Our target was a RinA family phage transcriptional regulator from Eremococcus coleocola, or possibly one domain of it: MDKDTKRRMEDRFRGYPNYLKEIQYRKWDLEHKQADFNAGIKSIGRTSNPQESLVIKWESDPYIANRRLWIKSIDEVLAELDDKQREIVKEYYFEDCYTYTELAKKYSDSKEKEERISHMTVYRICTRACNLLAEKIGEII

We started from this 70-residue minibinder: MLEDLSAEELEAASFAFQYGFFKTVLLPVSEAENGLSKLSLAERRKFNAKIKAHDKVVAEFQRLIEEAKQ

Computed backbone of the complex, before any changes:
Amino acid sequence: MDKDTKRRMEDRFRGYPNYLKEIQYRKWDLEHKQADFNAGIKSIGRTSNPQESLVIKWESDPYIANRRLWIKSIDEVLAELDDKQREIVKEYYFEDCYTYTELAKKYSDSKEKEERISHMTVYRICTRACNLLAEKIGEII
Amino acid sequence: MLEDLSAEELEAASFAFQYGFFKTVLLPVSEAENGLSKLSLAERRKFNAKIKAHDKVVAEFQRLIEEAKQ
């Protein structure tokens, strides 16, 4: 997996906690723009139900569509990880306030000596999660 | 104060707060090339702190709305 692909997967993991609210907020934005009076704009051949028009707009919006895909794909990656890996990914990407070294120490401080991990283990777990996400989204094979 | 508002007034205030946050905080980051990737760790911490503060205010609005309906 190349460096740019990994950065995109990391962005998607880091954004995950916000995607549902972003989808909701984007739906409101599209509703607001639909209702906004912008004189002279005409829907040629339209006789449709306004509610159906909004649903079509939401379903075709790339911002919403991408976030729905990313949520689904991230949920699938999290489901495939074991409990340790999932905890690390959530702490590193969703909390997003630690370096690899800081997280390794935080995780290890609460564990028996045999369960302690290095920053390289955190790195490898996060890299595996990114590889899985890239596969599910279809950016790698 | 906010406790004196009706459920409908609180819902309108919550919507205005959330919509403003989307337009001024979330959407600009989403539209920037490489979005979150261009931020340093310190910048991401500030961004995440804004999100946490936003979520707290939204949760408080929801609590007040539910109380106003009962």

The site was mostly helical. The binder's first helix lay against the target's Y25, W28, D29 and Y63, its connecting loop passed D11 and R14, and its second helix reached N18, K21 and the stretch from E95 to C97. All the structures here were computed, so every effect on binding is a prediction, not a measurement.

Each mutant was compared with the parent, meaning the best design up to that point. Edits always refer to the binder.

We began with F47->Q + H54->I, and predicted binding deteriorated sharply. In the parent's second helix, F47 had grazed the target's N18, and H54 had hydrogen-bonded to Y25, which an isoleucine side chain cannot do. The mutant could not be placed with confidence, and either edit might have been responsible.

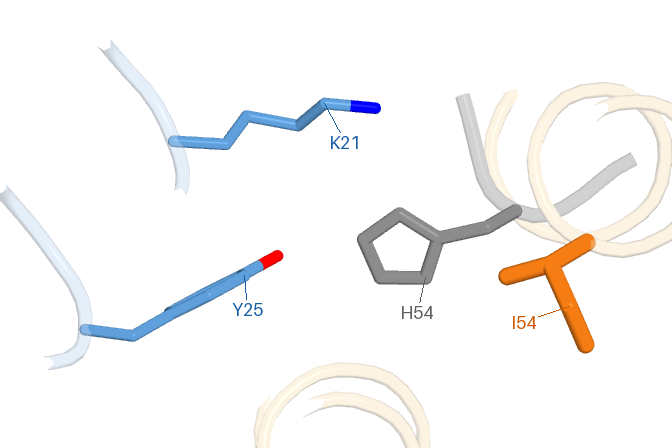
H54->I near the target's K21 and Y25, with the old side chain gray, the new one orange and target residues blue. Only one of the repeated predictions is pictured each time, with dashes for its possible hydrogen bonds; the description keeps to bonds found in a majority of the models.

Upon L27->M + I51->E, the modelled complex formed far less readily. L27, on the first helix, had brushed the target's Y63, whereas methionine brushed R26 and D29. I51 had rested on N18; glutamate kept that contact, added a hydrogen bond and paired with K21. Meanwhile, the binder's S30 lost its hydrogen bond to Y63. Attractive new contacts did not guarantee a better design.

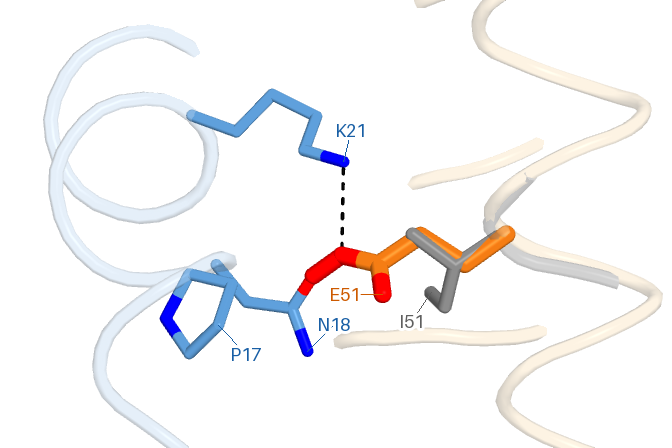
I51->E with the target's P17, N18 and K21.

The H54->D mutant was set against the parent, and its predicted binding was inferior. Aspartate traded the hydrogen bond to the target's Y25 for a salt bridge with K21, and the binder's F22 slipped off D29 and Y63. Reaching Y25 apparently mattered more than an extra charge pair.

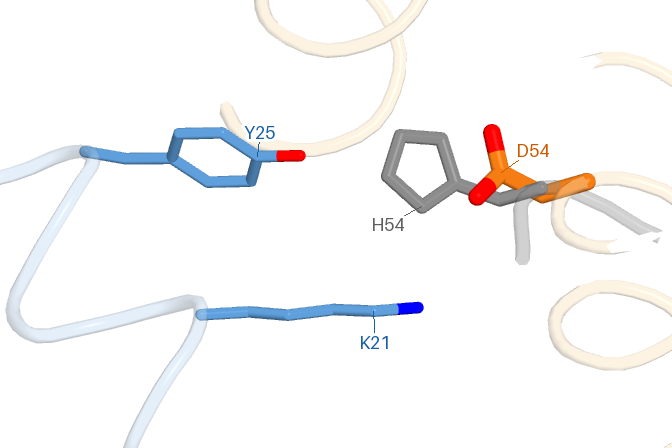
H54->D with the target's K21 and Y25.

With F22->M + F47->S, predicted binding fell steeply. F22 had sat in the first helix among the target's Y25, R26, D29 and Y63, while F47 had only skimmed N18. No reliable pose emerged. Losing the well-packed ring was a plausible cause, but both mutants altered at position 47 fared badly, so that edit remained a suspect too.

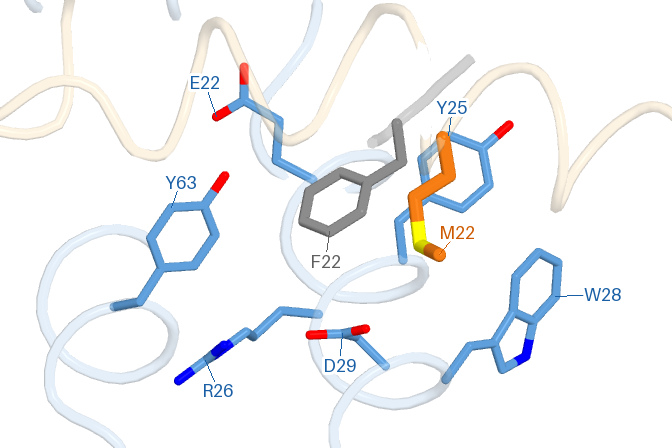
F22->M with the target's E22, Y25, R26, W28, D29 and Y63.

Upon D55->Y, the complex was predicted to form less readily. D55, on the second helix, had made a salt bridge with the target's K21. Tyrosine leaned on that lysine but could not offset its charge, which probably explained the loss.

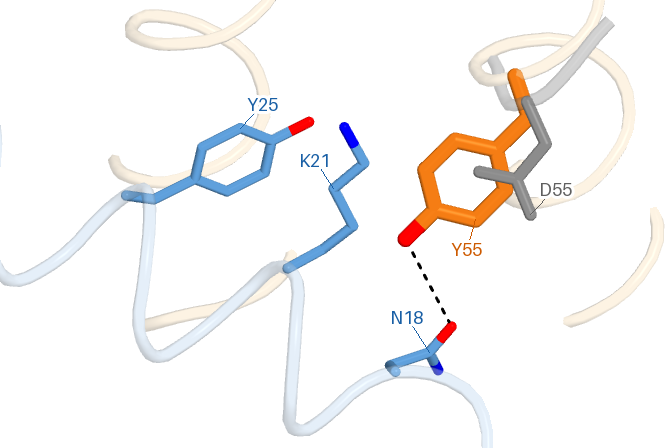
D55->Y with the target's N18, K21 and Y25.

The L26->D mutant proved far inferior in computed binding. L26, on the first helix, had nestled against the target's K21 and Y25, and the mutant had no trustworthy pose. A short, charged side chain was presumably a poor partner for an aromatic ring and the hydrocarbon stem of a lysine.

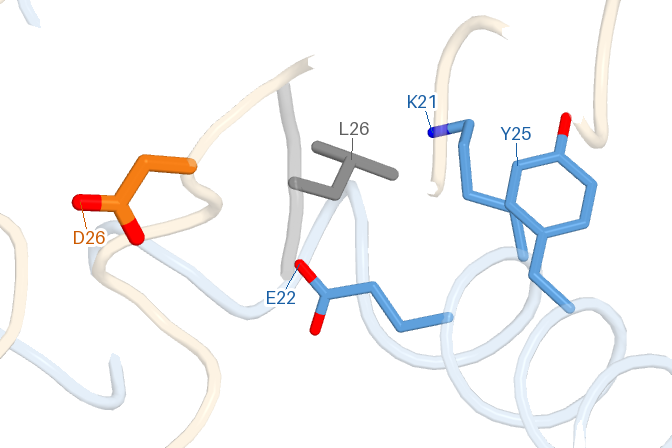
L26->D laid onto the parent's pose, with the target's K21, E22 and Y25.

With D55->Q, predicted binding deteriorated. Glutamine gave up the salt bridge to the target's K21 and found no lasting partner, while the binder's Q18 and F22 lost some packing. Two neutral replacements had now fallen short, suggesting that the negative charge mattered here.

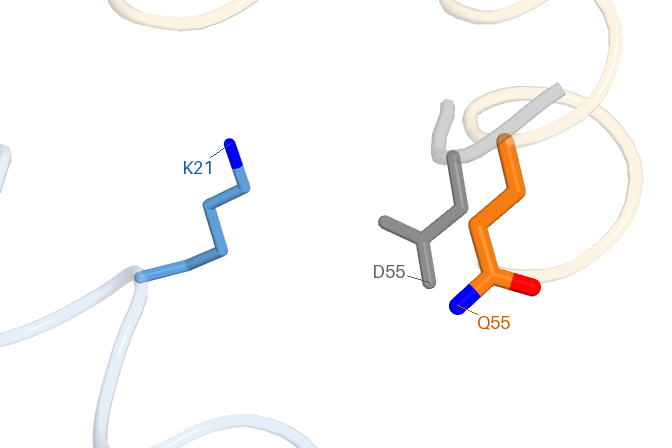
D55->Q with the target's K21.

Upon L26->V, the modelled complex formed less readily. Valine no longer packed against the target's K21 and Y25 and merely grazed N18 and E22. This position seemed to need leucine's reach as well as its hydrophobicity.

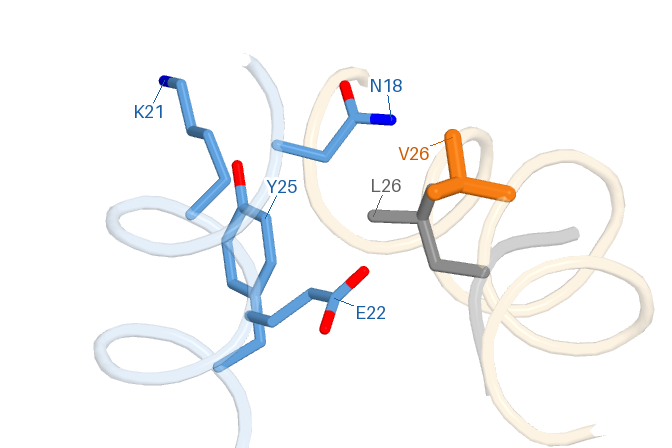
L26->V with the target's N18, K21, E22 and Y25.

The L36->I mutant was superior in predicted binding. Like leucine, isoleucine lay against the target's R14, but now this loop residue's backbone also hydrogen-bonded to D11. The binder's S30 switched from a side-chain to a backbone bond with R67. Branching nearer the backbone may have settled the loop into a better fit. This mutant became the parent.

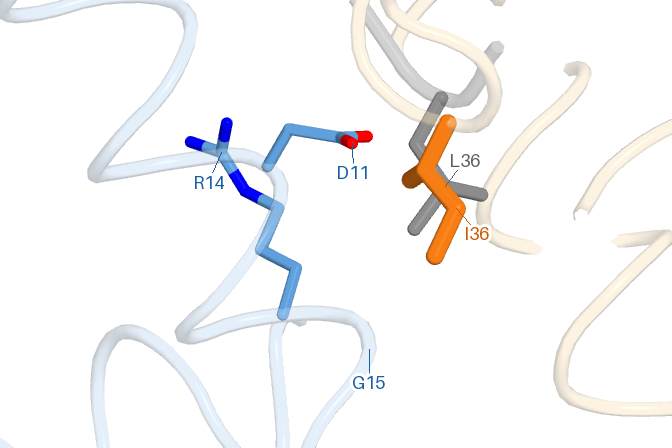
L36->I with the target's D11, R14 and G15.

With Y19->N + R45->K, predicted binding held steady. Y19, on the first helix, had packed against and hydrogen-bonded to the target's D29, which asparagine scarcely reached. On the second helix, lysine rested on C97 where arginine had bonded to its backbone. Either those bonds were dispensable or the edits offset each other. We kept the parent.

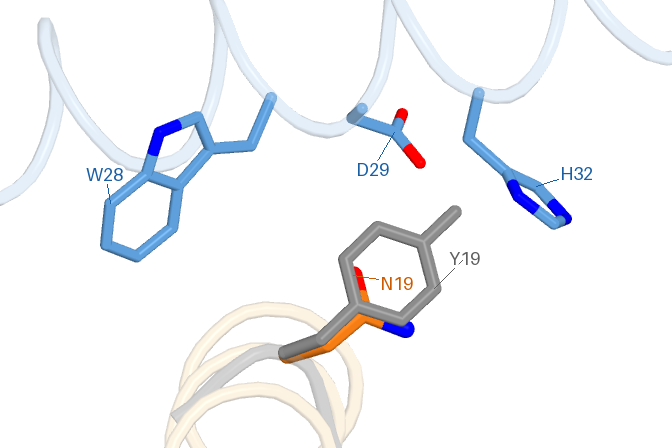
Y19->N with the target's W28, D29 and H32.

Upon A32->E + N34->D, the complex was predicted to form far more readily. Loop position 32 had no steady partner before or after. N34 had only brushed the target's R8 and D11, but aspartate packed against R7 and made a salt bridge with it, and the backbone of the binder's G35 bonded to D11. More negative charge plausibly suited this arginine-rich patch, though neither edit was tested alone. Both were carried forward.

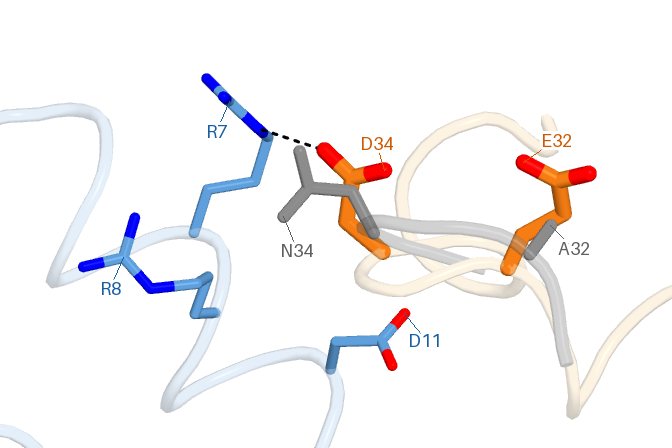
N34->D + A32->E with the target's R7, R8 and D11.

The R45->I + A68->K mutant showed superior computed binding. Isoleucine replaced a hydrogen bond to the backbone of the target's C97 with packing against that residue, and the binder's L41 joined in. Position 68, near the binder's end, stayed clear of the target. A small hydrophobic cluster may have helped, but the credit belonged to the pair, which gave us the new parent.

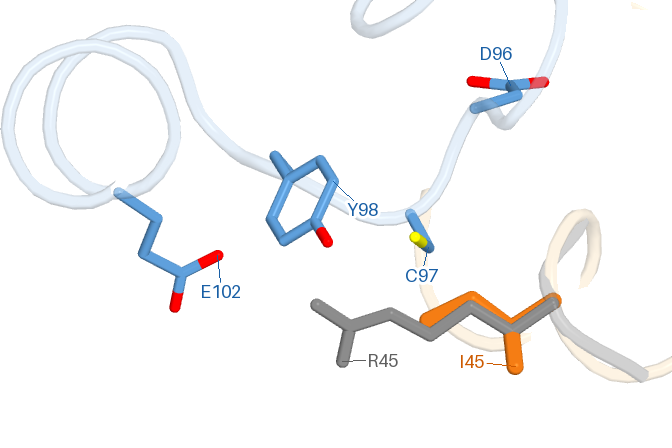
R45->I with the target's D96, C97, Y98 and E102.

With I36->V, predicted binding deteriorated sharply. Valine retained the packing on the target's R14 and the backbone bond to D11, yet the binder's G35 let go of D11 and its K52 lost a salt bridge with E95. Since valine branches as isoleucine does, branching alone was not enough; the loop seemed to need the extra carbon too.

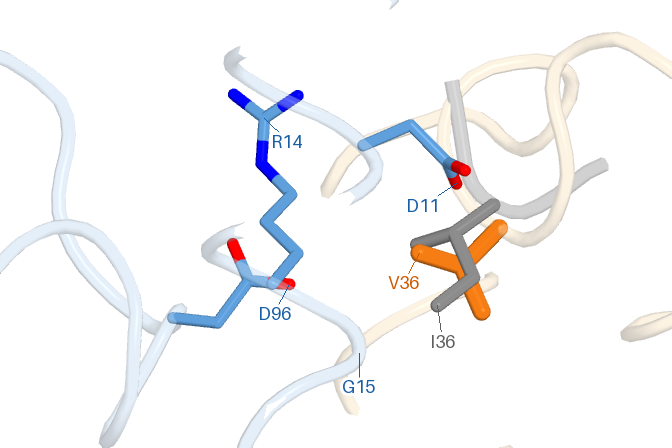
I36->V with the target's D11, R14, G15 and D96.

Upon I51->V, the modelled complex formed as readily as before. Packing against the target's N18 dwindled to light contact with N18 and K21, so that packing probably contributed little. The parent stayed.

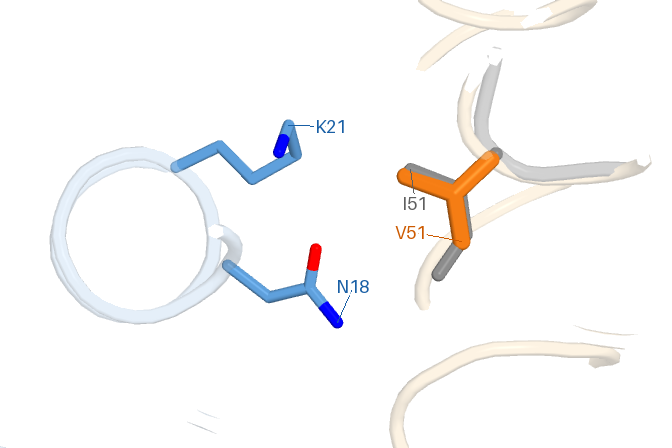
I51->V with the target's N18 and K21.

The L27->H + R44->Q mutant was inferior in predicted binding. Histidine lay against the target's Y63, as leucine did in this parent. R44, on the second helix, had packed on R14 and D96 and formed a salt bridge with D96, whereas glutamine only skimmed R14 and C97. Removing the like charge beside R14 evidently did not make up for the losses, though histidine might have shared the blame.

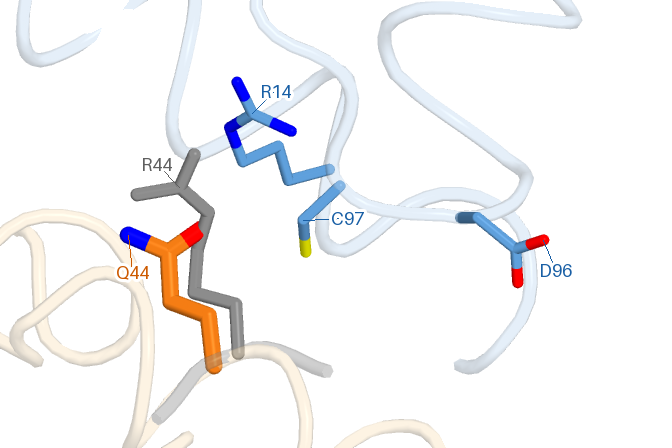
R44->Q with the target's R14, D96 and C97.

With S30->E + D34->G, predicted binding dropped a long way. Glutamate formed a salt bridge with the target's R67 but gave up serine's hydrogen bond and packing with Y63. Glycine exchanged the salt bridge to R7 for a backbone bond. The binder's L26, L27 and G35 also lost contacts, suggesting that the pair had unsettled both helix and loop.

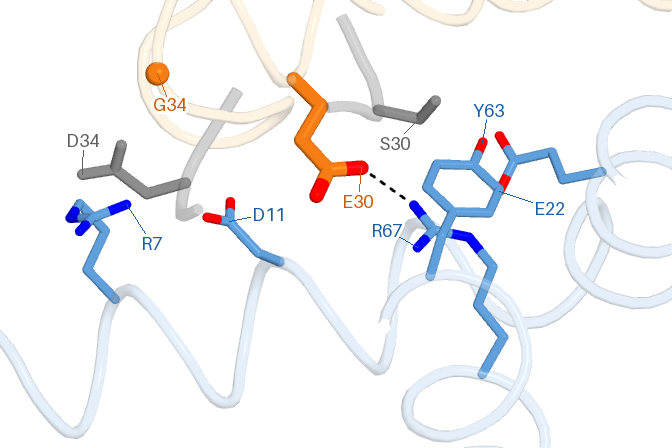
S30->E + D34->G with the target's R7, D11, E22, Y63 and R67.

Upon K46->E, the complex was predicted to form less readily. Neither side chain at this second-helix position made steady contact with the target, so the contacts offered no explanation.

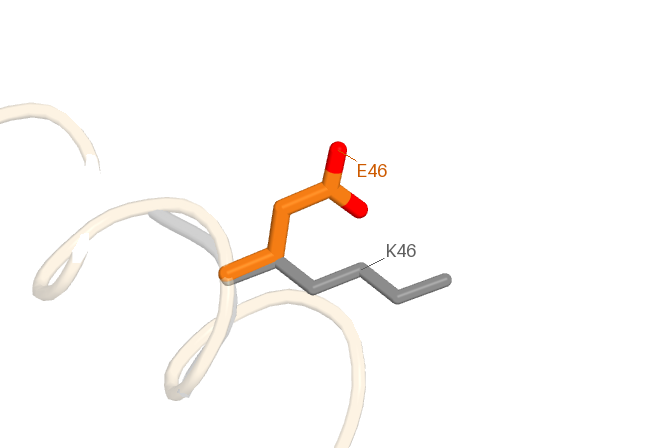
K46->E, with no target residue close enough to draw.

The R44->H mutant was far inferior in computed binding. Arginine had spanned the target's R14 and D96, and without it no dependable pose was found. Histidine, like glutamine, is shorter and largely uncharged, so both length and charge were probably useful here.

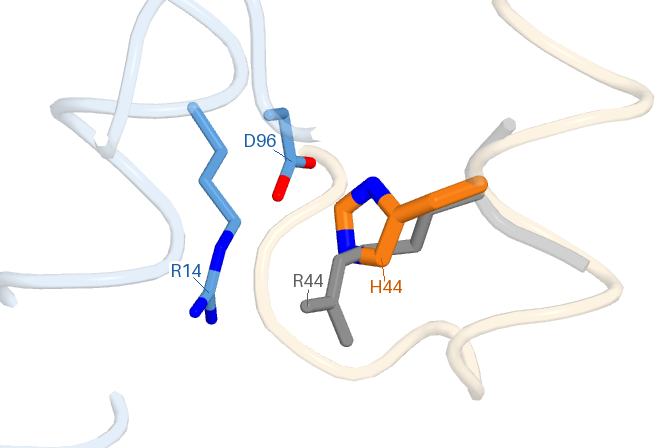
R44->H laid onto the parent's pose, with the target's R14 and D96.

With S37->W, predicted binding held steady. Serine had rested on the target's R7 and hydrogen-bonded to R7 and D11. Tryptophan bonded to both through its backbone and spread across D11, R14 and G15. However, the binder's D34 lost its salt bridge to R7 and G35 its bond to D11, so gains and losses may have cancelled. We kept the parent.

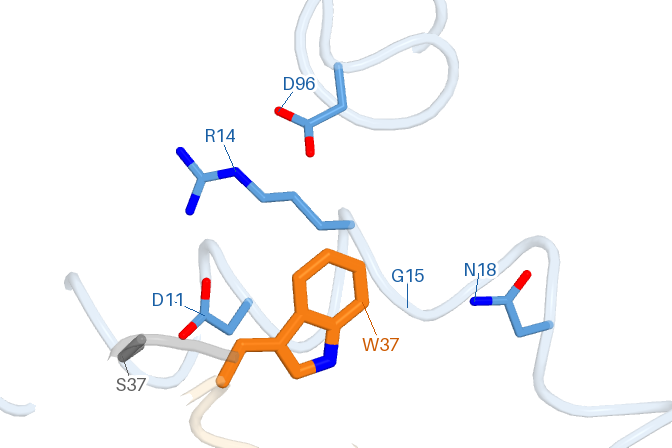
S37->W with the parent laid onto the new pose, showing the target's D11, R14, G15, N18 and D96.

The best design therefore carried A32->E + N34->D + L36->I + R45->I + A68->K. Its modelled interface was confident, and its predicted binding far exceeded that of the start: MLEDLSAEELEAASFAFQYGFFKTVLLPVSEEEDGISKLSLAERIKFNAKIKAHDKVVAEFQRLIEEKKQ

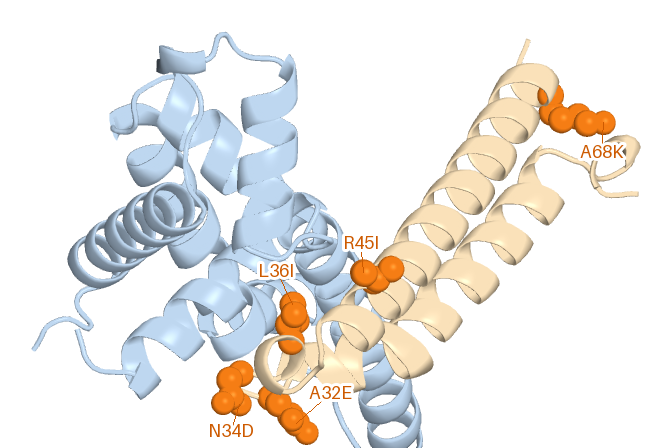
The whole final complex, with the target pale blue, the binder pale orange and the side chains that differ from the start as orange spheres.

So what did this target want? Along the binder's helices, the predictions favored a full-length hydrophobic L26 against the target's K21 and Y25, a hydrogen-bonding H54 at Y25, an acidic D55 opposite K21, and a long, positive R44 reaching D96. With less certainty, since their edits came in pairs, they favored an aromatic F22, a small polar S30 beside Y63, and a hydrophobic I45 on C97.

In the loop, they favored isoleucine at 36 against the target's R14, backbone hydrogen bonds to D11, and acidic side chains near R7 and R8. Binder positions 37 and 51, and perhaps 19, had some latitude. The predictions argued against shortening 26, 36 or 44, neutralizing 55, making 46 acidic, and trading established contacts with Y25 or Y63 for a new salt bridge.